Engineer: The target is a phosphoadenosine phosphosulfate reductase family protein from unclassified Caudoviricetes.

Target sequence: MSEHLKELERVAIERLVEYGDPKGVYVATSGGKDSVVVHHLARKVFGDQVHLIHTPKVTGFNKVHPATVAFLYEQSAKYGLNIVPFERMQEYLDTNKLWIQIDGTRRSEFDRTDRSADVVVNGKLISRADMPVHTVGGLFGNESIFPIVDWSDDDVWAYIGQQGIEVTEEYRILATR

Starting minibinder: MSIADQVEDPEVRKFVREFQRDLENSASLEEAIEAFFESMANATKEQRGEAKEAAVEVIDEYAERNR

Backbone model:
């Protein structure tokens, strides 16, 4: 693994150690490459039993690609995927005593001038292009960790290749993003 | 001077020192982190927070040593 990738991995692990708690963390997954990478990193830090959640998209005009569905099935078989509707999320987190979200948001995916992508964190609107490593006061009162927030698209793919991380054929996933 | 030696709280110092020793004794980073979190299972939230901040410095130091 290159020195650059070693540094990226080390920093991501440090973010998870600093802000995480094995009693309360969960990984939010879309099944995309970024989600797969953060789930891989989270398993390195918190073990294979780390809670994994998928919340189906509310505005469902775009069908989930069949390859993504198959991949989520495989992840469910290996790690126990929990599919939680958005309207049940608060109850689910409270019941399972989960309060720290880990997700694969990356700044380079967002245009700073597009305010429609802004998110509310602790009563303040922030741009996803400026997303910090760690936030409090999320939509469900949760904390969030963004371990790969400063990774480029190339960094993500290089790490997947170097670590041998399973994805639904990387070219099919690339074609649907 | 070790990172643990700079920690004032004796329980936090113990957690950090054990983490350093695990890494020195050829535990993988993953194994050492698992043991670190397990050692703090009964610690207060404040103690765990202090220990985690110090652990980040330990990981940095370990990475430099193994460059």
């Amino acid at each position: 693994m290159s020195e650059h990738l070693k540094e990226l991995e080390r920093v991501a692990i440090e973010r998870l150690v600093e802000y995480g708690d094995p009693k309360g963390v969960y990984v939010a997954t879309s099944g995309g490459k970024d989600s797969v990478v953060v789930h891989h990193l989270a398993r390195k830090v918190f073990g294979d039993q780390v809670h994994l959640i998928h919340t189906p998209k509310v505005t469902g005009f775009n069908k989930v690609h069949p390859a993504t569905v198959a991949f989520l099935y495989e992840q469910s078989a290996k790690y126990g995927l929990n599919i939680v509707p958005f309207e049940r999320m608060q109850e689910y987190l409270d019941t399972n005593k989960l309060w720290i979200q880990i997700d694969g948001t990356r700044r380079s995916e967002f245009d700073r001038t597009d305010r429609s992508a802004d998110v509310v964190v602790n009563g303040k609107l922030i741009s996803r292009a400026d997303m910090p490593v760690h936030t409090v006061g999320g939509l469900f009162g949760n904390e969030s960790i963004f371990p790969i927030v400063d990774w480029s698209d190339d960094d993500v793919w290089a790490y997947i290749g170097q670590q041998g991380i399973e994805v639904t054929e990387e070219y099919r996933i690339l074609a649907t993003r | 001077m070790s990172i643990a030696d700079q920690v004032e709280d004796p329980e936090v110092r113990k957690f950090v020192r054990e983490f350093q020793r695990d890494l020195e004794n050829s535990a993988s980073l993953e194994e050492a982190i698992e043991a670190f979190f397990e050692s703090m299972a009964n610690a207060t939230k404040e103690q765990r927070g202090e220990a985690k901040e110090a652990a980040v410095e330990v990981i940095d130091e370990y990475a430099e040593r193994n460059r």

Analyst: Every structure and binding outcome here is computed, not measured.

Engineer: What do I33T and D60G do to the starting binder?

Analyst: They are predicted to diminish binding sharply. I33, on binder helix 2, rests against the target's V17 and V45, while D60, on helix 3, forms a salt bridge with target R10. Threonine is smaller and more polar, and glycine gives up the charge and favors a helix less. No reliable bound arrangement emerges, and either change could be responsible. The starting design remains the parent.

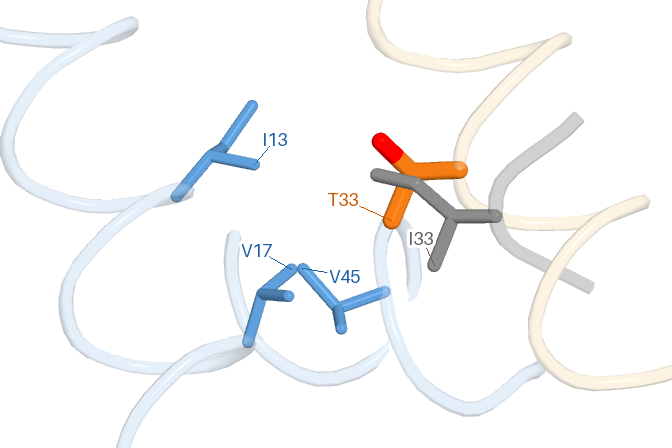
I33T beside target I13, V17 and V45, with the old side chain gray, the new one orange and target residues blue. Throughout, dashed lines are the polar contacts of just the one model drawn; the text counts only contacts that most of the models share.

Engineer: How about A41Q with D60E?

Analyst: Predicted affinity is far lower. In the parent, loop residue A41 makes a backbone hydrogen bond to target K23, and D60 lies near both R10 and the like-charged E14 on the target. Glutamate keeps the charge, but its extra length may upset that balance. The candidate's placement is too uncertain to separate this from the glutamine's effect.

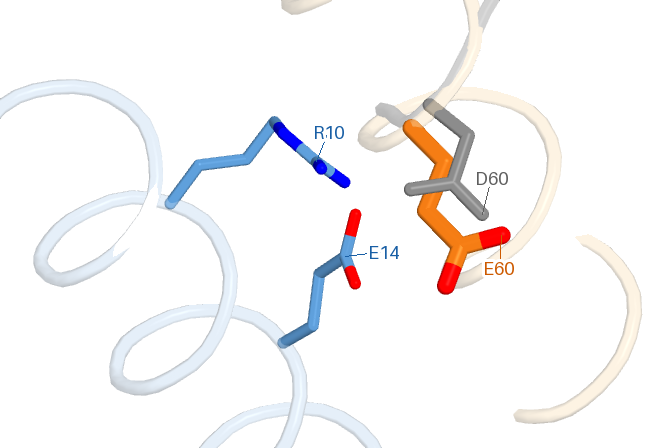
D60E laid onto the parent's pose, near target R10 and E14.

Engineer: What happens with E57K and N66H?

Analyst: The pair is predicted to be harmless, with no real gain. Neither helix 3 position keeps steady contact with the target before or after, which probably explains why even a charge reversal matters little. The parent stays.

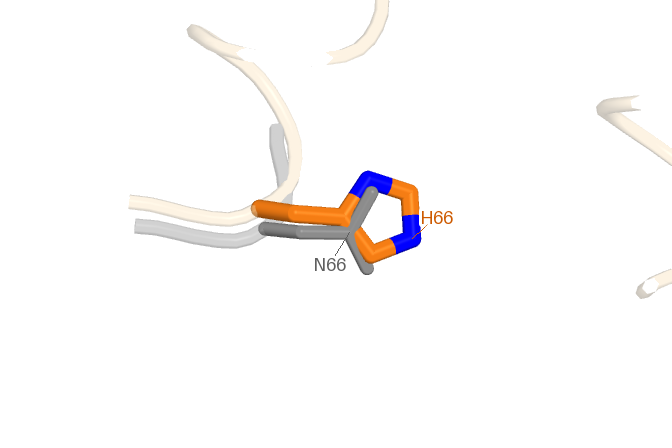
N66H, with no target residue close enough to draw.

Engineer: And A41D together with I59M?

Analyst: This candidate is predicted to boost binding greatly and becomes the parent. D41 keeps the backbone hydrogen bond to target K23 and adds a salt bridge to it. On helix 3, I59 lay against target R10 and E14, whereas the longer, flexible methionine meets E14 and the hydrophobic V17. Both changes make chemical sense, so neither gets sole credit.

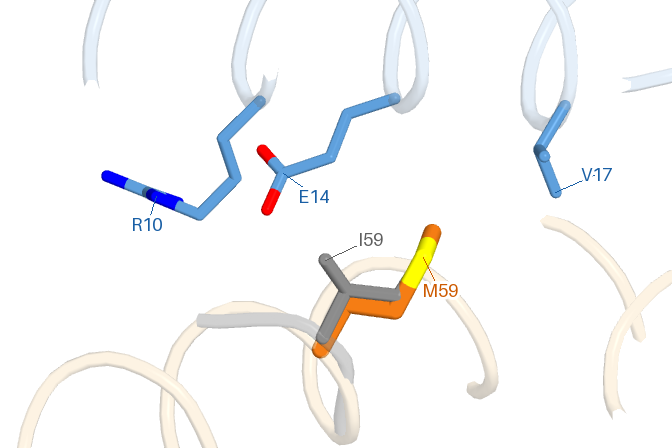
I59M with target R10, E14 and V17.

Engineer: On that parent, what do F37W and K52H do?

Analyst: They are predicted to be very damaging. F37, on helix 2, fits against a hydrophobic patch of target V17, P22 and F46. K52, on helix 3, lies along target E18 and hydrogen-bonds to the backbone of G20. Tryptophan may be too bulky and histidine too short, though there is no dependable complex to check this against.

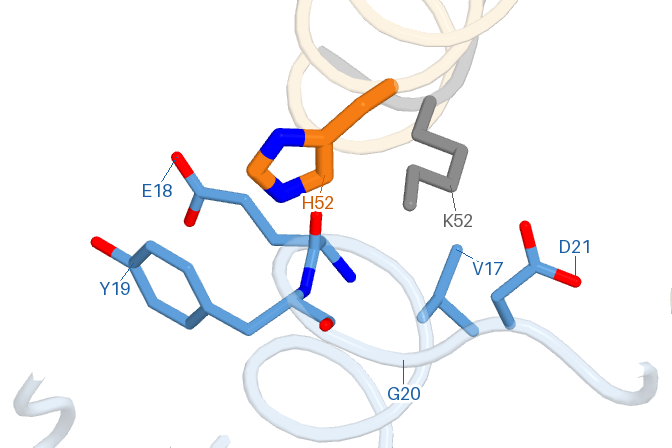
K52H overlaid on the parent's pose, beside target V17 through D21.

Engineer: What about F37L and D41K?

Analyst: Predicted affinity is much lower, and the binder finds no convincing position. Leucine offers the hydrophobic patch less surface than phenylalanine. Lysine replaces the acidic partner of target K23 with a positive charge, which would plausibly repel it.

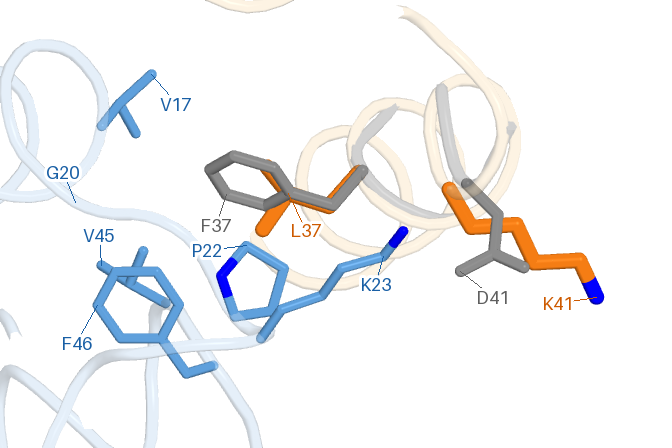
F37L and D41K on the parent's pose, with target V17, P22, K23, V45 and F46.

Engineer: How does D60N with R67L fare?

Analyst: It is predicted to be strongly harmful. N60 still hydrogen-bonds to target R10, but the neutral amide cannot keep the salt bridge. Binder position 67, at the chain's end, has no lasting target contact either way, so the lost charge at 60 is the likelier cause.

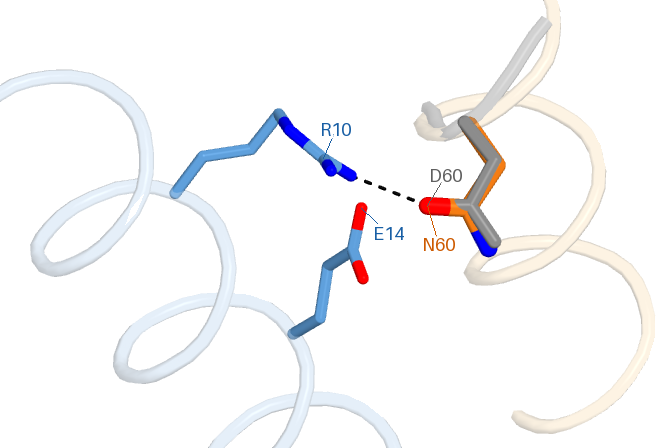
D60N beside target R10 and E14.

Engineer: Suppose the substitutions are E30D and K52E.

Analyst: They are predicted to diminish binding severely. E30, on helix 2, leans against target K44 and forms a salt bridge that the shorter aspartate may struggle to keep. Glutamate at 52 would bring negative charge near the target's acidic E18 and D21. Both ideas rest on the parent, since this candidate cannot be placed reliably.

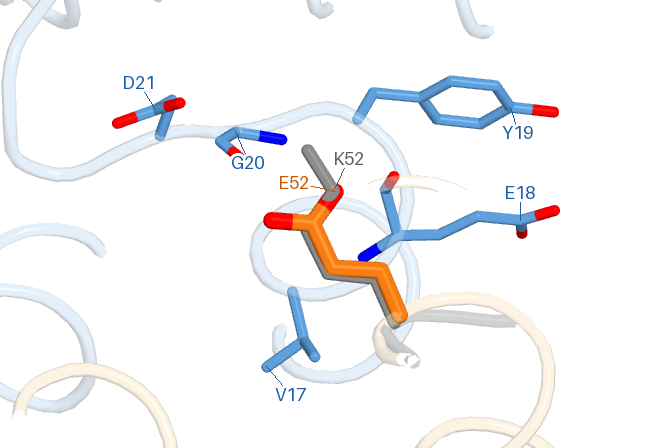
K52E laid onto the parent's pose, near target V17 through D21.

Engineer: What if D60N is paired with A63I?

Analyst: Predicted affinity is again far lower. Position 63, on helix 3, touches target R10 as either alanine or isoleucine, but N60 only grazes R10 and E14. Both asparagine candidates lose the salt bridge, which suggests that it matters, although neither tests D60N alone.

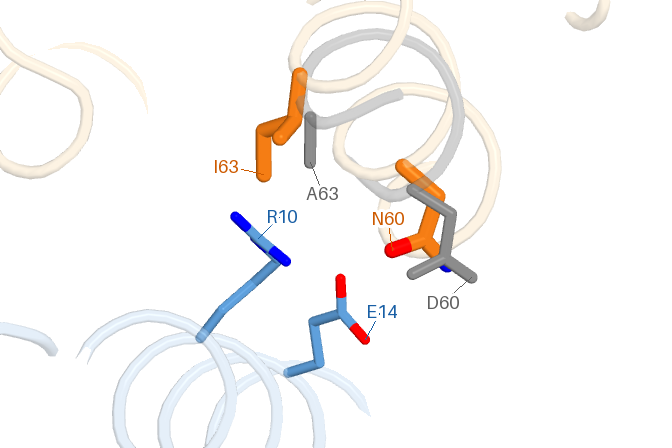
D60N and A63I with target R10 and E14.

Engineer: What comes of A55M and V56E?

Analyst: The combination is predicted to be highly damaging, leaving no well-defined complex. On the parent's helix 3, A55 just brushes target V17, and V56 sits against E14 and E18. A glutamate beside those two acids would probably be repelled, and methionine might crowd V17.

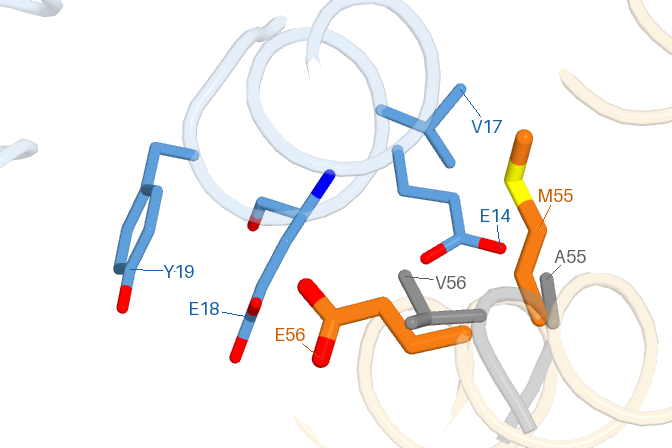
V56E and A55M on the parent's pose, with target E14, V17, E18 and Y19.

Engineer: And D41K with M59I?

Analyst: This pair is predicted to diminish binding greatly. It removes the salt bridge to target K23 and the methionine that reaches V17, and the binding mode becomes uncertain. Isoleucine was compatible with a defined interface in the starting design, so suspicion falls more on the lysine.

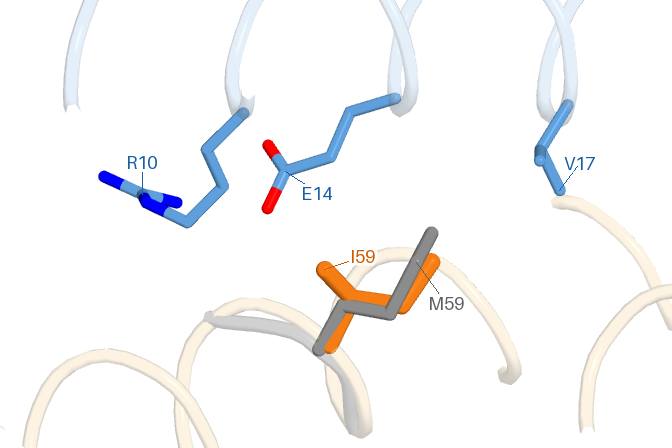
M59I overlaid on the parent's pose, near target R10, E14 and V17.

Engineer: How do K52R and M59V compare with the parent?

Analyst: Their predicted affinity is much lower. Arginine preserves the charge but changes the group that hydrogen-bonds to target G20. Valine is shorter than methionine and may fall short of target E14 and V17. Without a trustworthy bound structure, the cause stays open.

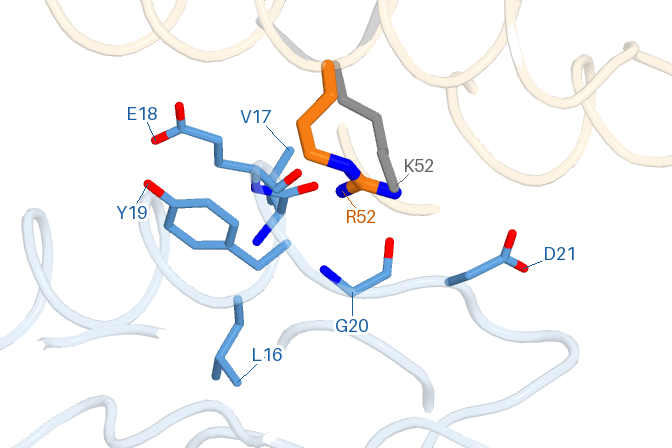
K52R on the parent's pose, beside target L16 through D21.

Engineer: What does V56A do alone?

Analyst: It is predicted to be advantageous, and joins A41D and I59M in the parent. Alanine still contacts target E14 and E18. New packing appears elsewhere on helix 3: binder K45 against target W99, R48 against target K23, and K52 against target G20. The smaller, helix-friendly side chain may let the helix settle more snugly.

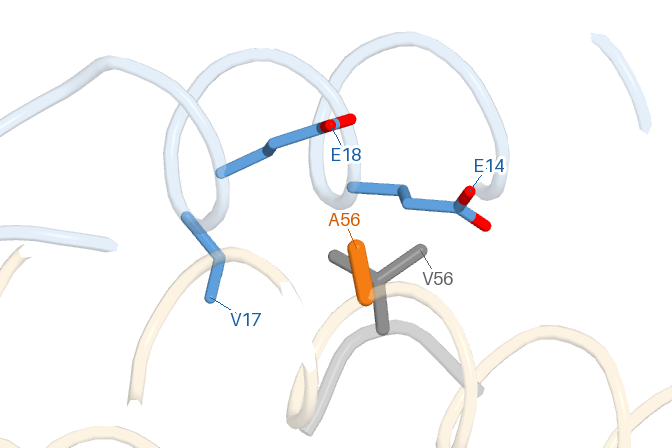
V56A with target E14, V17 and E18.

Engineer: From there, what about E30Q and F37M?

Analyst: They are predicted to be very harmful, with no clear docking arrangement. Glutamine has the reach of glutamate but lacks the charge to pair with target K44. Methionine is hydrophobic, yet may cover target V17, P22 and F46 less well than a flat, rigid ring.

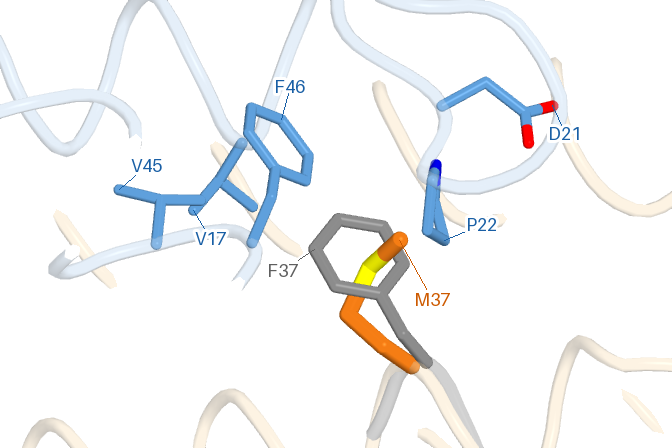
F37M laid onto the parent's pose, with target V17, D21, P22, V45 and F46.

Engineer: And E30A combined with A63P?

Analyst: Predicted affinity is far lower. Alanine at 30 removes the salt bridge to target K44, while proline could distort helix 3 where A63 meets target R10. The modelled complex is too doubtful to tell which matters more.

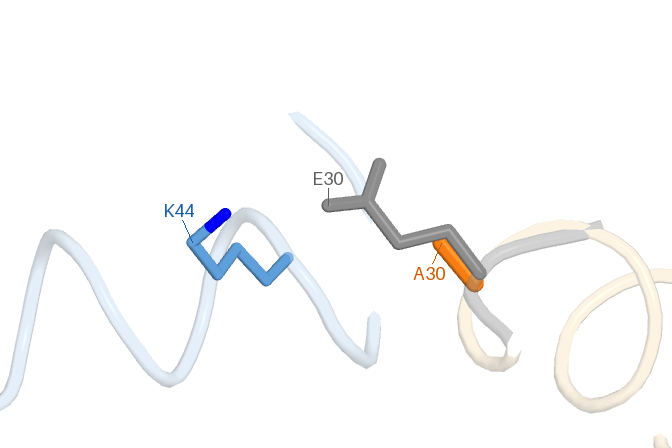
E30A on the parent's pose, beside target K44.

Engineer: What is the effect of A27V and K45F?

Analyst: They are predicted to be tolerated, with affinity about unchanged, and are not kept. Loop position 27 has no steady target contact in either form. Phenylalanine lies against target W99 as lysine did, while packing is lost between binder L29 and target I13, and between binder K52 and target G20. An aromatic partner for W99 brings no evident benefit here.

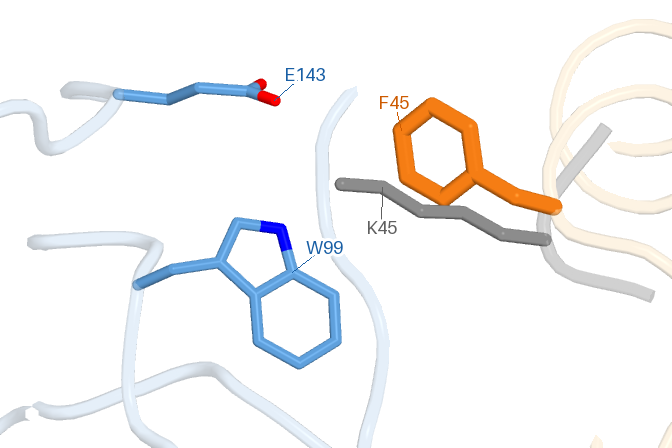
K45F near target W99 and E143.

Engineer: What does K52R do by itself?

Analyst: It is predicted to be severely damaging, so the parent keeps lysine. K52 rests on target E18 and G20 and hydrogen-bonds to the G20 backbone, whereas the arginine candidate has no reliable placement. Conserving the charge is apparently insufficient in this sequence context.

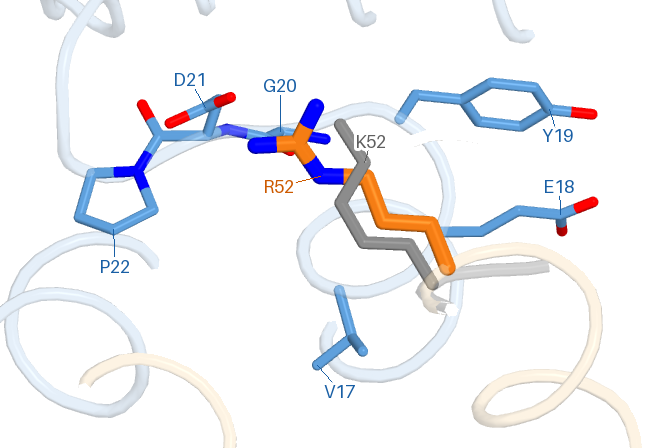
K52R overlaid on the parent's pose, with target V17 through P22.

Engineer: And K52R together with N42D?

Analyst: That pair is predicted to be helpful, and both substitutions are kept. R52 hydrogen-bonds to the backbones of target V17 and E18 instead of G20, lies against all three and D21, and forms a salt bridge with D21. Binder F37 trades target V17 for V45, and binder L29 loses target I13. Since K52R alone fares so poorly on the same parent, N42D makes the difference for arginine. Yet loop position 42 has no steady target contact before or after, so the contacts don't explain how.

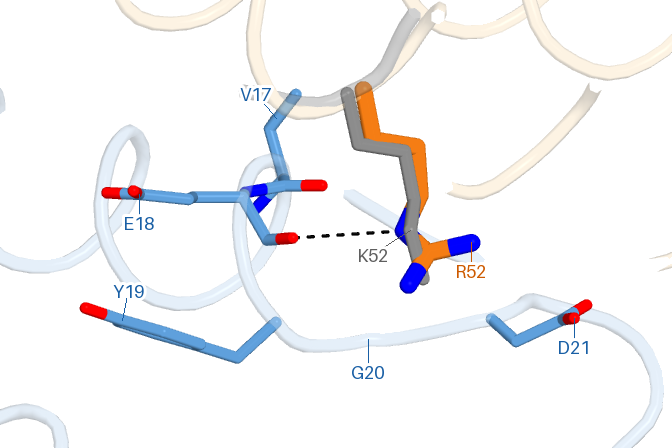
K52R with target V17, E18, Y19, G20 and D21.

Engineer: Which design is best overall?

Analyst: The one carrying A41D, N42D, K52R, V56A and I59M. Its predicted affinity is far higher than the starting design's, and its interface is modelled with confidence.

Its sequence: MSIADQVEDPEVRKFVREFQRDLENSASLEEAIEAFFESMDDATKEQRGEAREAAAEVMDEYAERNR

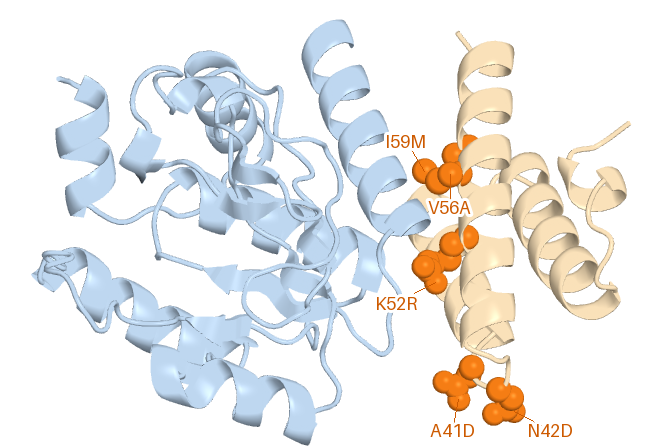
The whole final complex, with the target pale blue, the binder pale orange and side chains that differ from the start as orange spheres.

Engineer: So what does this target want from a binder?

Analyst: The predictions favor a hydrophobic center ringed by matched charges. Binder I33 and M59 cover target V17, with M59 also reaching I13 and E14, while the ring of binder F37 covers target P22, V45 and F46. Around them, binder acids meet target bases: E30 with K44, D41 with K23, and D60 with R10.

Along helix 3, they favor a small alanine at 56, facing target E14 and E18, and long basic side chains at 48 and 52, near target D21. Arginine at 52 is favored only alongside D42; otherwise lysine is the safer choice. Binder K45 and A63 add packing against target W99 and R10, respectively.

Candidates fare poorly in the predictions when they replace F37, resize or neutralize the acids at 30 or 60, put lysine at 41, put an acid at 52 or 56, or bring glycine or proline into helix 3. Those warnings come from paired substitutions, so each is a likely liability whose individual effect remains uncertain.